# Nanobody variants against a peptidyl-prolyl cis-trans isomerase

The target is a peptidyl-prolyl cis-trans isomerase: MTAIANNHVVSFHYKLTNAEGETLDQSQGEPLAYLHGAGNIIPGLENALTGKAVGDKFTVNVPAAEGYGEYNPDLVQEVPAQMFQGVENIQPGMQFQAQTDDGVQIVTVKAVEGDNIVVDANFPLAGQDLTFEVEIVEIRDASQEELDHGHVHGVGGHHH

The starting nanobody, numbered sequentially along its chain: QVQLQESGGGLVQAGGSLRLSCTTSGFTRRIRALSWFRQAPGEEREFVGAIDWRGGSDYYADSVKGRFTISRDNAKNTFYLQMNSLKTEDTAVYYCAALRILGNKPYDADNYGYWGQGTQVTVSS

Computed backbone of the complex, before any changes:
């Protein structure tokens, strides 16, 4: 029985939930394939898959630091509402590409306060502990070409 | 489900400009990055650039940095690749792709779970 190790291509199904049990994402009919050991998926998940075998089903708990990072309150700013020219009825939860003190970023409107908009540049999953339910469906050796390029070949219809 | 479709490709003279569009449907606000890749005949698919949650110019290939800009229009669910100062070596099929939420590296294609069909850009001398 082959155990997942570096230089394997691993295919797996997953269901991702937050601490409140909300499903955030999941594989559909097709599993996700990745090159193990190349850092292509978040580290907490990749580390937990090491040593698993085809047919294994298990739960992985990924703390925020090993997922999408800790929440950073310094990424919350007030910006003038005129920076959103052409957008009517700005409301909390809307997302925009906006000029911030850290450059051009995607931000989420947190609040509308008169002539100012409070925006938040944190990724929505920052600070969240995550739970993955995983099923390993295939393990194969990576080709030399995949190893040389650091990623899986043949994903979708748009590769060589 | 997320679907991506490119448009705006065509013929352009060297030194010219072209803007590609990527229209999304079923897009979730939790997709961490949108990227452009390109593939010339006989070559492997090449990362062009990404706009992720943080933005920034650090997510462009050296060969296009300063000439290409990725932007997003959330009101239209559309992402753009603005290509300026085009060179004949920019000739390729251009693909937009969306990084899966669990993906870690925006330049690595194997974590992109959603791809468009591609649009041809041809730069003539």
């Amino acid at each position: 029985m082959t155990a997942i190790a570096n230089n394997h291509v691993v295919s797996f199904h997953y269901k991702l939930t937050n601490a409140e049990g909300e499903t955030l994402d999941q594989s559909q009919g097709e599993p996700l394939a990745y090159l193990h050991g190349a850092g292509n998926i978040i580290p907490g998940l990749e580390n937990a898959l090491t040593g698993k075998a085809v047919g294994d089903k298990f739960t992985v708990n990924v703390p925020a630091a090993e997922g999408y990072g800790e929440y950073n309150p310094d990424l919350v700013q007030e910006v003038p509402a005129q920076m959103f020219q052409g957008v009517e009825n700005i409301q909390p939860g809307m997302q925009f590409q906006a000029q911030t003190d850290d450059g051009v970023q995607i931000v989420t409107v947190k609040a509308v306060e008169g002539d100012n908009i409070v925006v938040d540049a944190n990724f929505p999953l920052a600070g969240q502990d995550l739970t993955f339910e995983v099923e390993i469906v295939e393990i194969r050796d990576a080709s030399q070409e995949e190893l040389d390029h650091g990623h899986v070949h043949g994903v979708g219809g748009h590769h060589h | 489900q997320v679907q991506l479709q490119e448009s705006g490709g065509g013929l352009v003279q060297a030194g010219g400009s072209l803007r590609l569009s990527c229209t999304t449907s079923g897009f979730t606000r939790r997709i961490r990055a949108l990227s452009w890749f390109r593939q010339a005949p006989g070559e492997e698919r090449e990362f062009v650039g990404a706009i992720d949650w943080r933005g920034g110019s650090d997510y462009y290939a050296d060969s296009v940095k300063g000439r290409f800009t990725i932007s997003r229009d959330n009101a239209k669910n559309t992402f753009y690749l603005q290509m300026n100062s085009l060179k004949t070596e920019d000739t390729a099929v251009y693909y937009c792709a969306a990084l899966r939420i669990l993906g870690n590296k925006p330049y690595d294609a194997d974590n992109y779970g959603y791809w468009g069909q591609g649009t041809q850009v041809t730069v003539s001398s």

All structures and effects on binding here are a prediction model's presumably reasonable guesses, and none has been measured.

## 1. I101→F

Variant I101→F is predicted to behave as a binder equivalent to the starting design, which remains the parent. The swap puts an aromatic ring in CDR3, but neither version can be placed reliably on the target, so contacts cannot explain the tie.

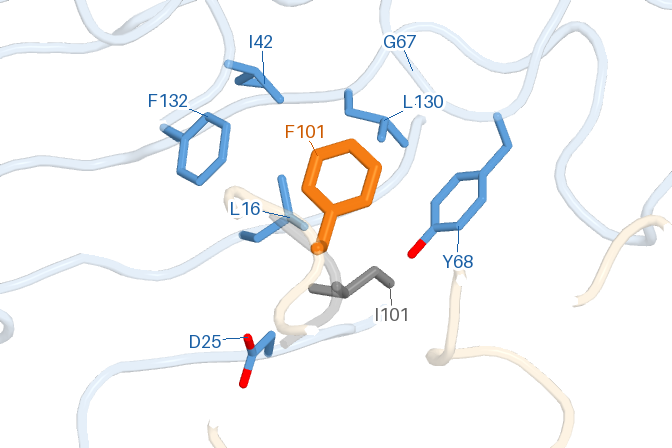
I101→F near target L16, I42 and Y68, with the old side chain gray, the new one orange and target residues blue. Throughout, dashed lines are the polar contacts of just the one model drawn; the text follows the consensus of the predictions, so the two can differ.

## 2. D110→S

Carrying D110→S, the binder is predicted to bind better, and this mutant becomes the parent. It now settles into a defined pose, with S110 of CDR3 grazing target L32, A33 and V152. Such light contact suggests that the gain comes from shedding the aspartate's charge or bulk.

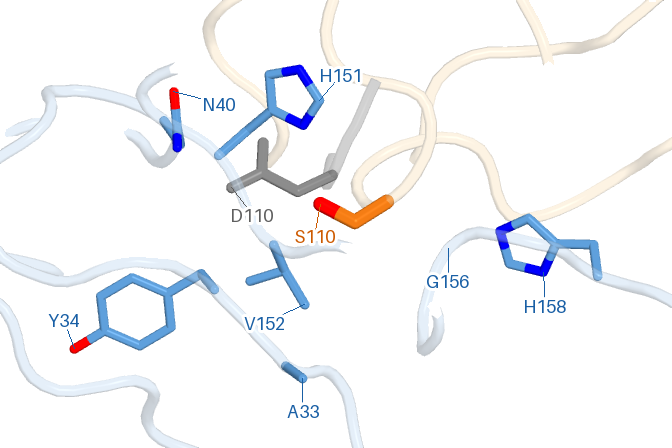
D110→S with target A33, Y34, H151 and V152.

## 3. N104→F

With N104→F, predicted binding goes down sharply. In the parent, CDR3 residue N104 hydrogen-bonds to the backbone of target G39, pairs backbones with N40 and rests against N40 and I41. The mutant has no reliable pose, plausibly because a bulky ring cannot supply the amide's hydrogen bond to this target loop.

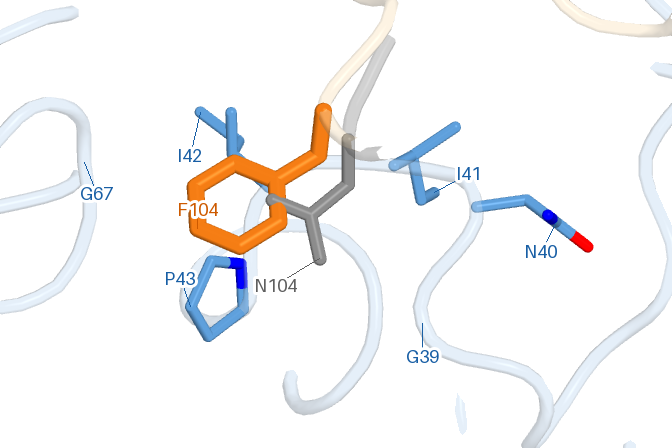
N104→F beside target G39, N40 and I41.

## 4. A109→N

Variant A109→N is modelled as the parent's equal and is not kept. The CDR3 alanine makes no lasting contact, and the asparagine only brushes target H151, so this position appears to contribute little.

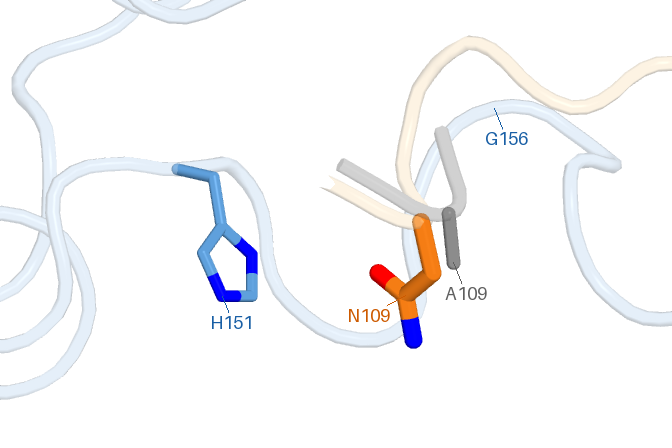
A109→N with target H151 and G156.

## 5. L102→R

Carrying L102→R, the binder is expected to bind far worse than the parent. L102 of CDR3 nestles among target F12, Y14, L32, I41 and F132, while its backbone hydrogen-bonds to Y68 and the main chain of I42. With arginine, no dependable binding mode emerges. Burying a long, charged side chain in this hydrophobic pocket is probably too costly.

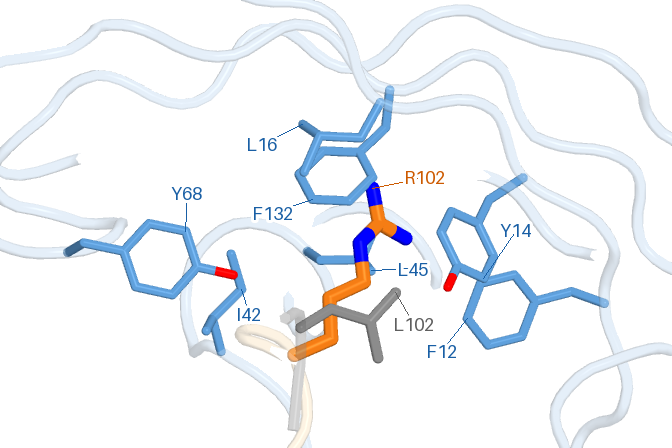
L102→R laid onto the parent's pose, among target F12, Y14, I42 and F132.

## 6. R30→N

With R30→N, predicted binding stays put, and the parent keeps arginine. This CDR1 residue forms a salt bridge with target E22, hydrogen-bonds to the backbones of T23 and L24, and leans on L24. Asparagine retains only the L24 contacts, while binder G56 gains a backbone bond to target V104. Either the salt bridge is worth little or the new bond offsets its loss.

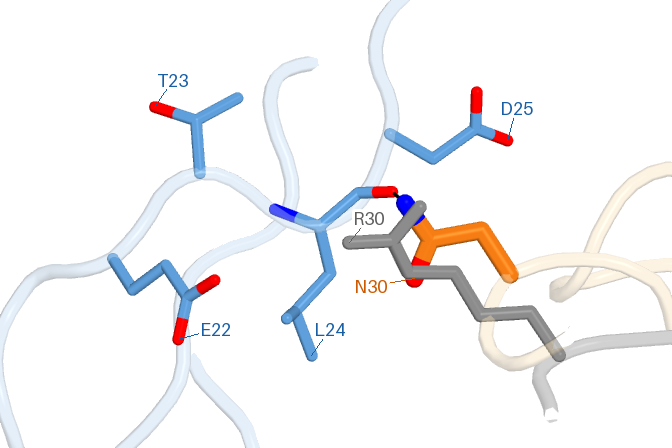
R30→N beside target E22, T23 and L24.

## 7. S110→R

Variant S110→R is predicted to behave as a severely compromised binder. Serine skims target L32, A33 and V152, whereas the arginine mutant cannot be positioned with confidence. Since aspartate also ranks below serine, the site seems to suit a small, neutral residue better than either charge.

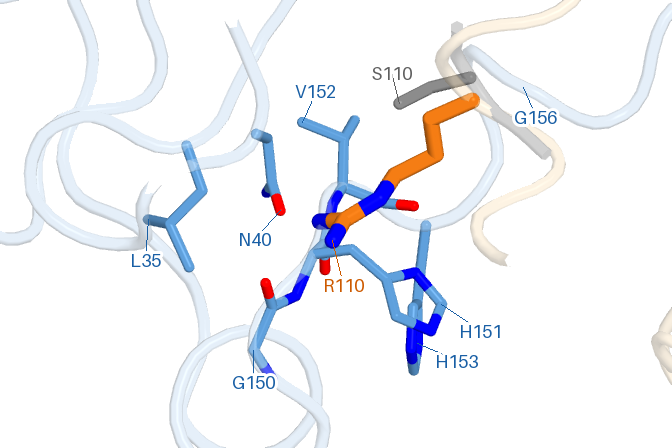
S110→R laid onto the parent's pose, near target N40, H151 and V152.

## 8. K105→R

Carrying K105→R, the binder is expected to bind like the parent, so lysine stays. Both residues reach from CDR3 to hydrogen-bond with the backbone of target A38 and lie against N40, although arginine gives up the packing on G39. One long, positive hydrogen-bond donor can apparently stand in for the other.

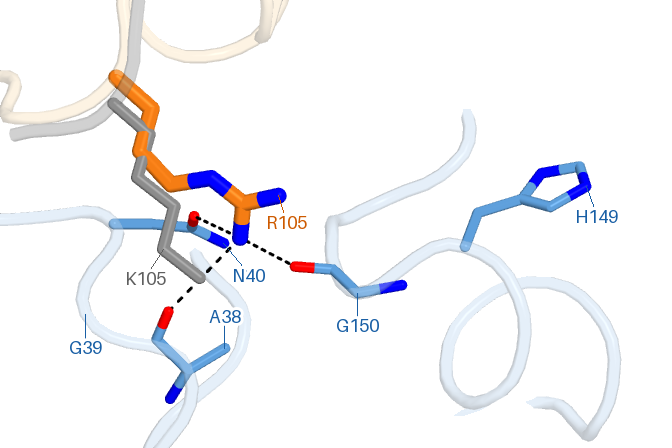
K105→R with target A38, G39 and N40.

## 9. I101→Y

With I101→Y, computed binding goes down. Binder I101 sits against target L16, D25, Y68, F123 and L125, with its backbone hydrogen-bonded to Y68. The tyrosine mutant's placement is uncertain, and its longer, hydroxyl-tipped side chain may fit this largely nonpolar patch poorly. The earlier tie with phenylalanine says little about fit, because that parent had no settled pose to lose.

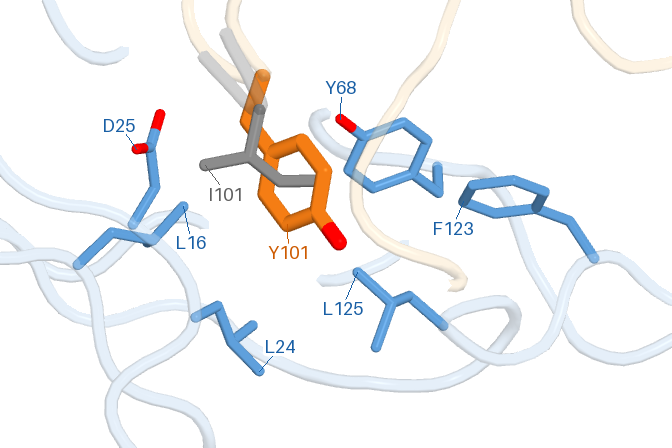
I101→Y among target L16, Y68, F123 and L125.

## 10. G103→F

Variant G103→F is predicted to behave as a greatly improved binder and becomes the parent. The CDR3 glycine hardly reaches target N40, whereas phenylalanine packs against target L32 and I41, probably covering hydrophobic surface that was left open.

The pose also shifts. Binder R100 and N104 gain hydrogen bonds to the backbones of target Q26 and I41, respectively, and binder Y107 meets target H151. In exchange, binder I101, L102 and K105 lose their respective packing on target D25, L32 and G39.

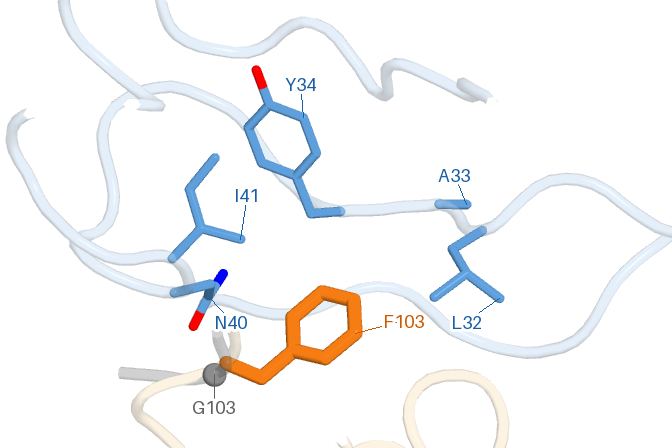
G103→F with target L32, Y34, N40 and I41.

## 11. I101→F, N104→S and D108→M

Carrying I101→F, N104→S and D108→M, the binder is predicted to bind far worse than the parent. F101 trades target F123 for L16, I42, L130 and F132. S104 keeps the backbone pairing with target N40 but loses the hydrogen bonds to G39 and I41. M108, also in CDR3, still lies on target H151 and V152 but lacks the aspartate's bond to the V152 backbone.

New contacts elsewhere, with target Y14, I106 and F123, do not compensate. The lost hydrogen bonds are a plausible cause, though no single swap can be blamed.

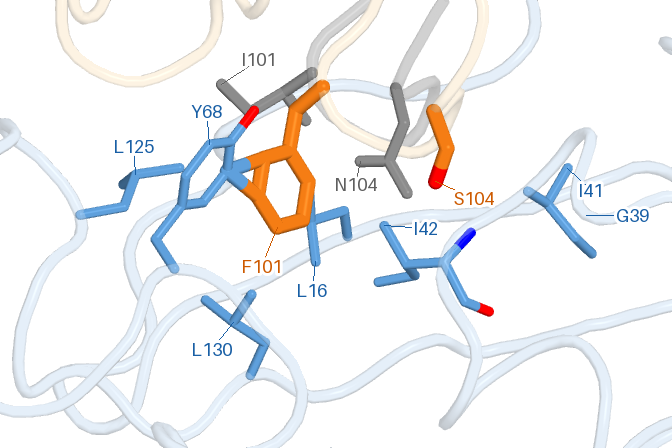
I101→F and N104→S with target L16, G39, I41 and Y68.

## 12. R100→V, F103→L and S110→N

With R100→V, F103→L and S110→N, predicted binding falls steeply, and no trustworthy pose remains. In the parent, R100 of CDR3 forms a salt bridge with target D25, bonds to the Q26 backbone and touches L32. Valine cannot make those polar contacts, leucine replaces the ring lying on target L32 and I41, and asparagine adds bulk near target V152. Any of these could contribute.

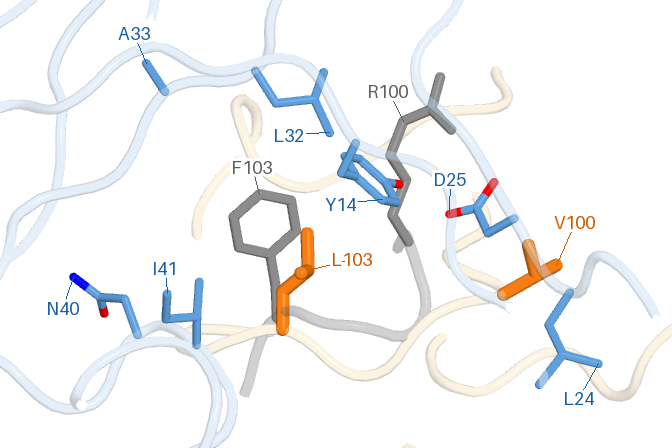
R100→V and F103→L laid onto the parent's pose, near target D25, L32 and I41.

## 13. R54→V, S110→G and G113→H

The variant with R54→V, S110→G and G113→H is modelled as an improved binder, and all three swaps pass into the parent. In CDR2, R54 only grazes target V104, while V54 packs against Y68 and F123. In CDR3, H113 rests on target L32, where glycine had no steady contact, and G110 stays marginal, near target H151 and V152.

The pose moves, bringing binder R30 onto target L125 and pairing the backbone of binder D58 with target V104. Binder F103, Y107 and D108 lose their respective packing on target L32, H151 and V152. Better coverage of nonpolar surface may explain the gain, but the swaps cannot be credited separately.

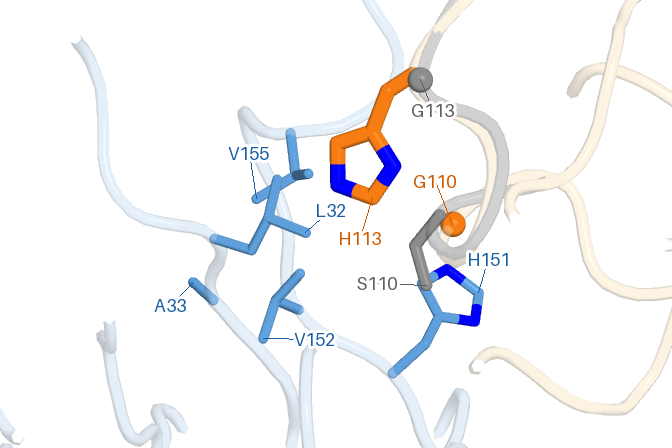
S110→G and G113→H near target L32, H151 and V152, with the old binder laid onto the new pose.

## 14. R100→P, L102→I and K105→D

Carrying R100→P, L102→I and K105→D, the binder is expected to bind worse than the parent. Proline gives up the arginine's salt bridge to target D25 and hydrogen bond to Y14, and aspartate loses the lysine's bond to target A38. I102 still occupies the pocket, against target F12, Y14 and F132.

The binder shifts, gaining contacts with target L32, Q95 and F123, while its V54 leaves target Y68 and its D58 leaves target V104. The missing polar anchors are likely contributors, though this mutant does not isolate them.

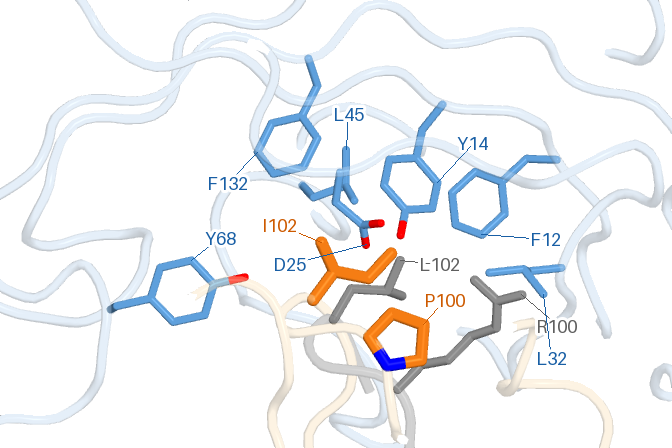
R100→P and L102→I with target F12, Y14, D25 and F132.

## 15. V54→L

With V54→L, predicted binding holds level, and valine stays. Leucine keeps the contact with target F123 but not Y68. Meanwhile, binder F103 regains target L32 and binder K105 hydrogen-bonds to target N40. Either aliphatic side chain seems adequate beside this aromatic patch.

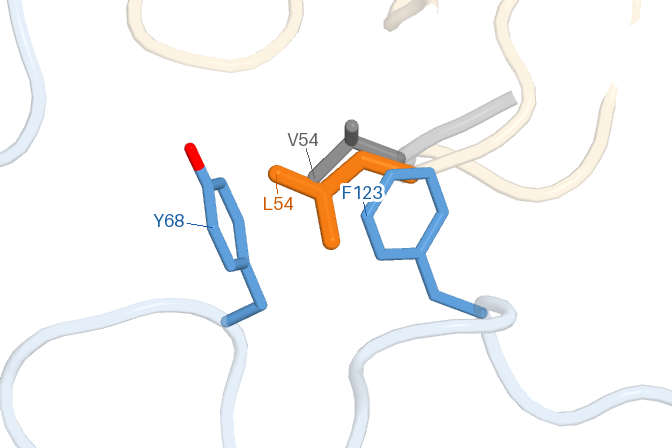
V54→L beside target Y68 and F123.

## 16. K105→S

Variant K105→S is predicted to behave as a compromised binder. Serine loses the hydrogen bond to the backbone of target A38 and only brushes N40, and binder N111 also loses its bond to N40. Given that arginine is tolerated here, serine probably lacks the reach, and perhaps the charge, that this loop favors.

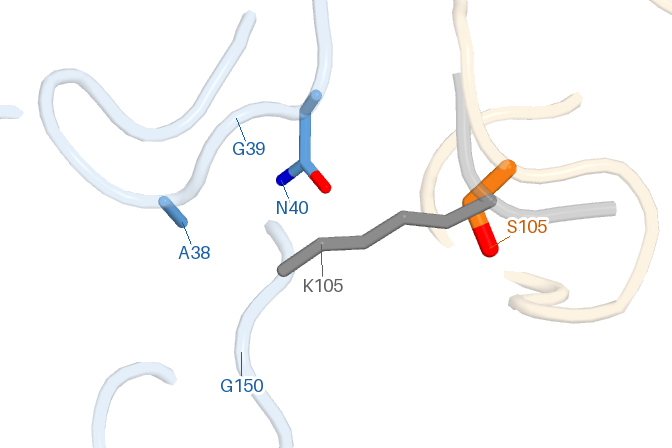
K105→S with target A38, G39 and N40.

## 17. F103→I

Carrying F103→I, the binder is computed to bind worse than the parent. Phenylalanine lies against target Y34 and I41, while isoleucine makes only glancing contact with L32, N40 and I41. Binder L102 picks up target L32, but binder N104 and N111 stop packing on target N40, and binder D58 loses its backbone pairing with target V104. Hydrophobicity alone seems insufficient without the ring's broad face.

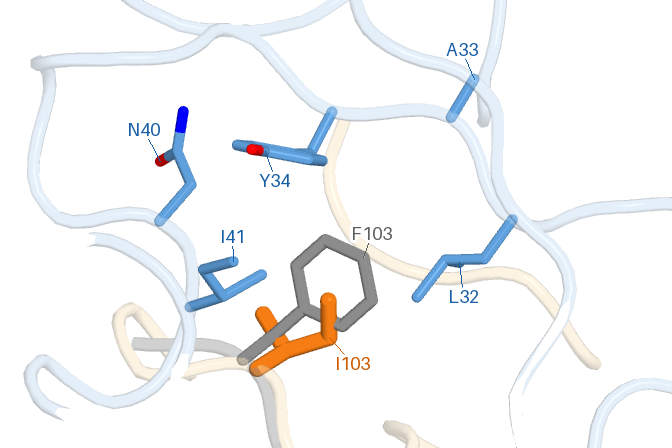
F103→I among target L32, Y34, N40 and I41.

## The best design and what the target favors

The best design is mutant 13, which differs from the start by R54→V, G103→F, D110→G and G113→H. It is predicted to bind far better than the start, although its modelled interface is only moderately confident.

Its sequence: QVQLQESGGGLVQAGGSLRLSCTTSGFTRRIRALSWFRQAPGEEREFVGAIDWVGGSDYYADSVKGRFTISRDNAKNTFYLQMNSLKTEDTAVYYCAALRILFNKPYDAGNYHYWGQGTQVTVSS

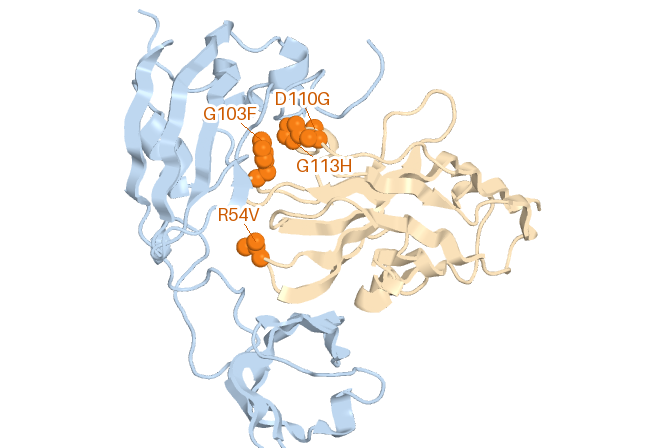
The whole final complex, with the target pale blue, the binder pale orange and side chains that differ from the start as orange spheres.

The predictions favor a hydrophobic stretch at the heart of CDR3. Binder I101 lies on target Y68, F123 and L125, binder L102 fills the pocket by target Y14 and I41, and binder F103 covers target Y34 and I41. Adding that ring gives the largest predicted gain from a single swap.

Polar side chains are favored on both flanks. Binder R100 engages target D25 and Y14, though it is only ever changed alongside other residues. Binder N104 and a lysine or arginine at 105 hydrogen-bond to the backbone of the target's A38–I41 loop.

Further out, the predictions favor serine or glycine at binder position 110 and accept valine or leucine at 54. Binder H113 on target L32 and binder D58 along target V104 may add support, while binder positions 30 and 109 tolerate asparagine in an earlier parent.

On the binder, the predictions argue against a buried charge at 102, tyrosine at 101, losing the ring at 103, a bulky ring at 104, a short side chain at 105 and either charge at 110.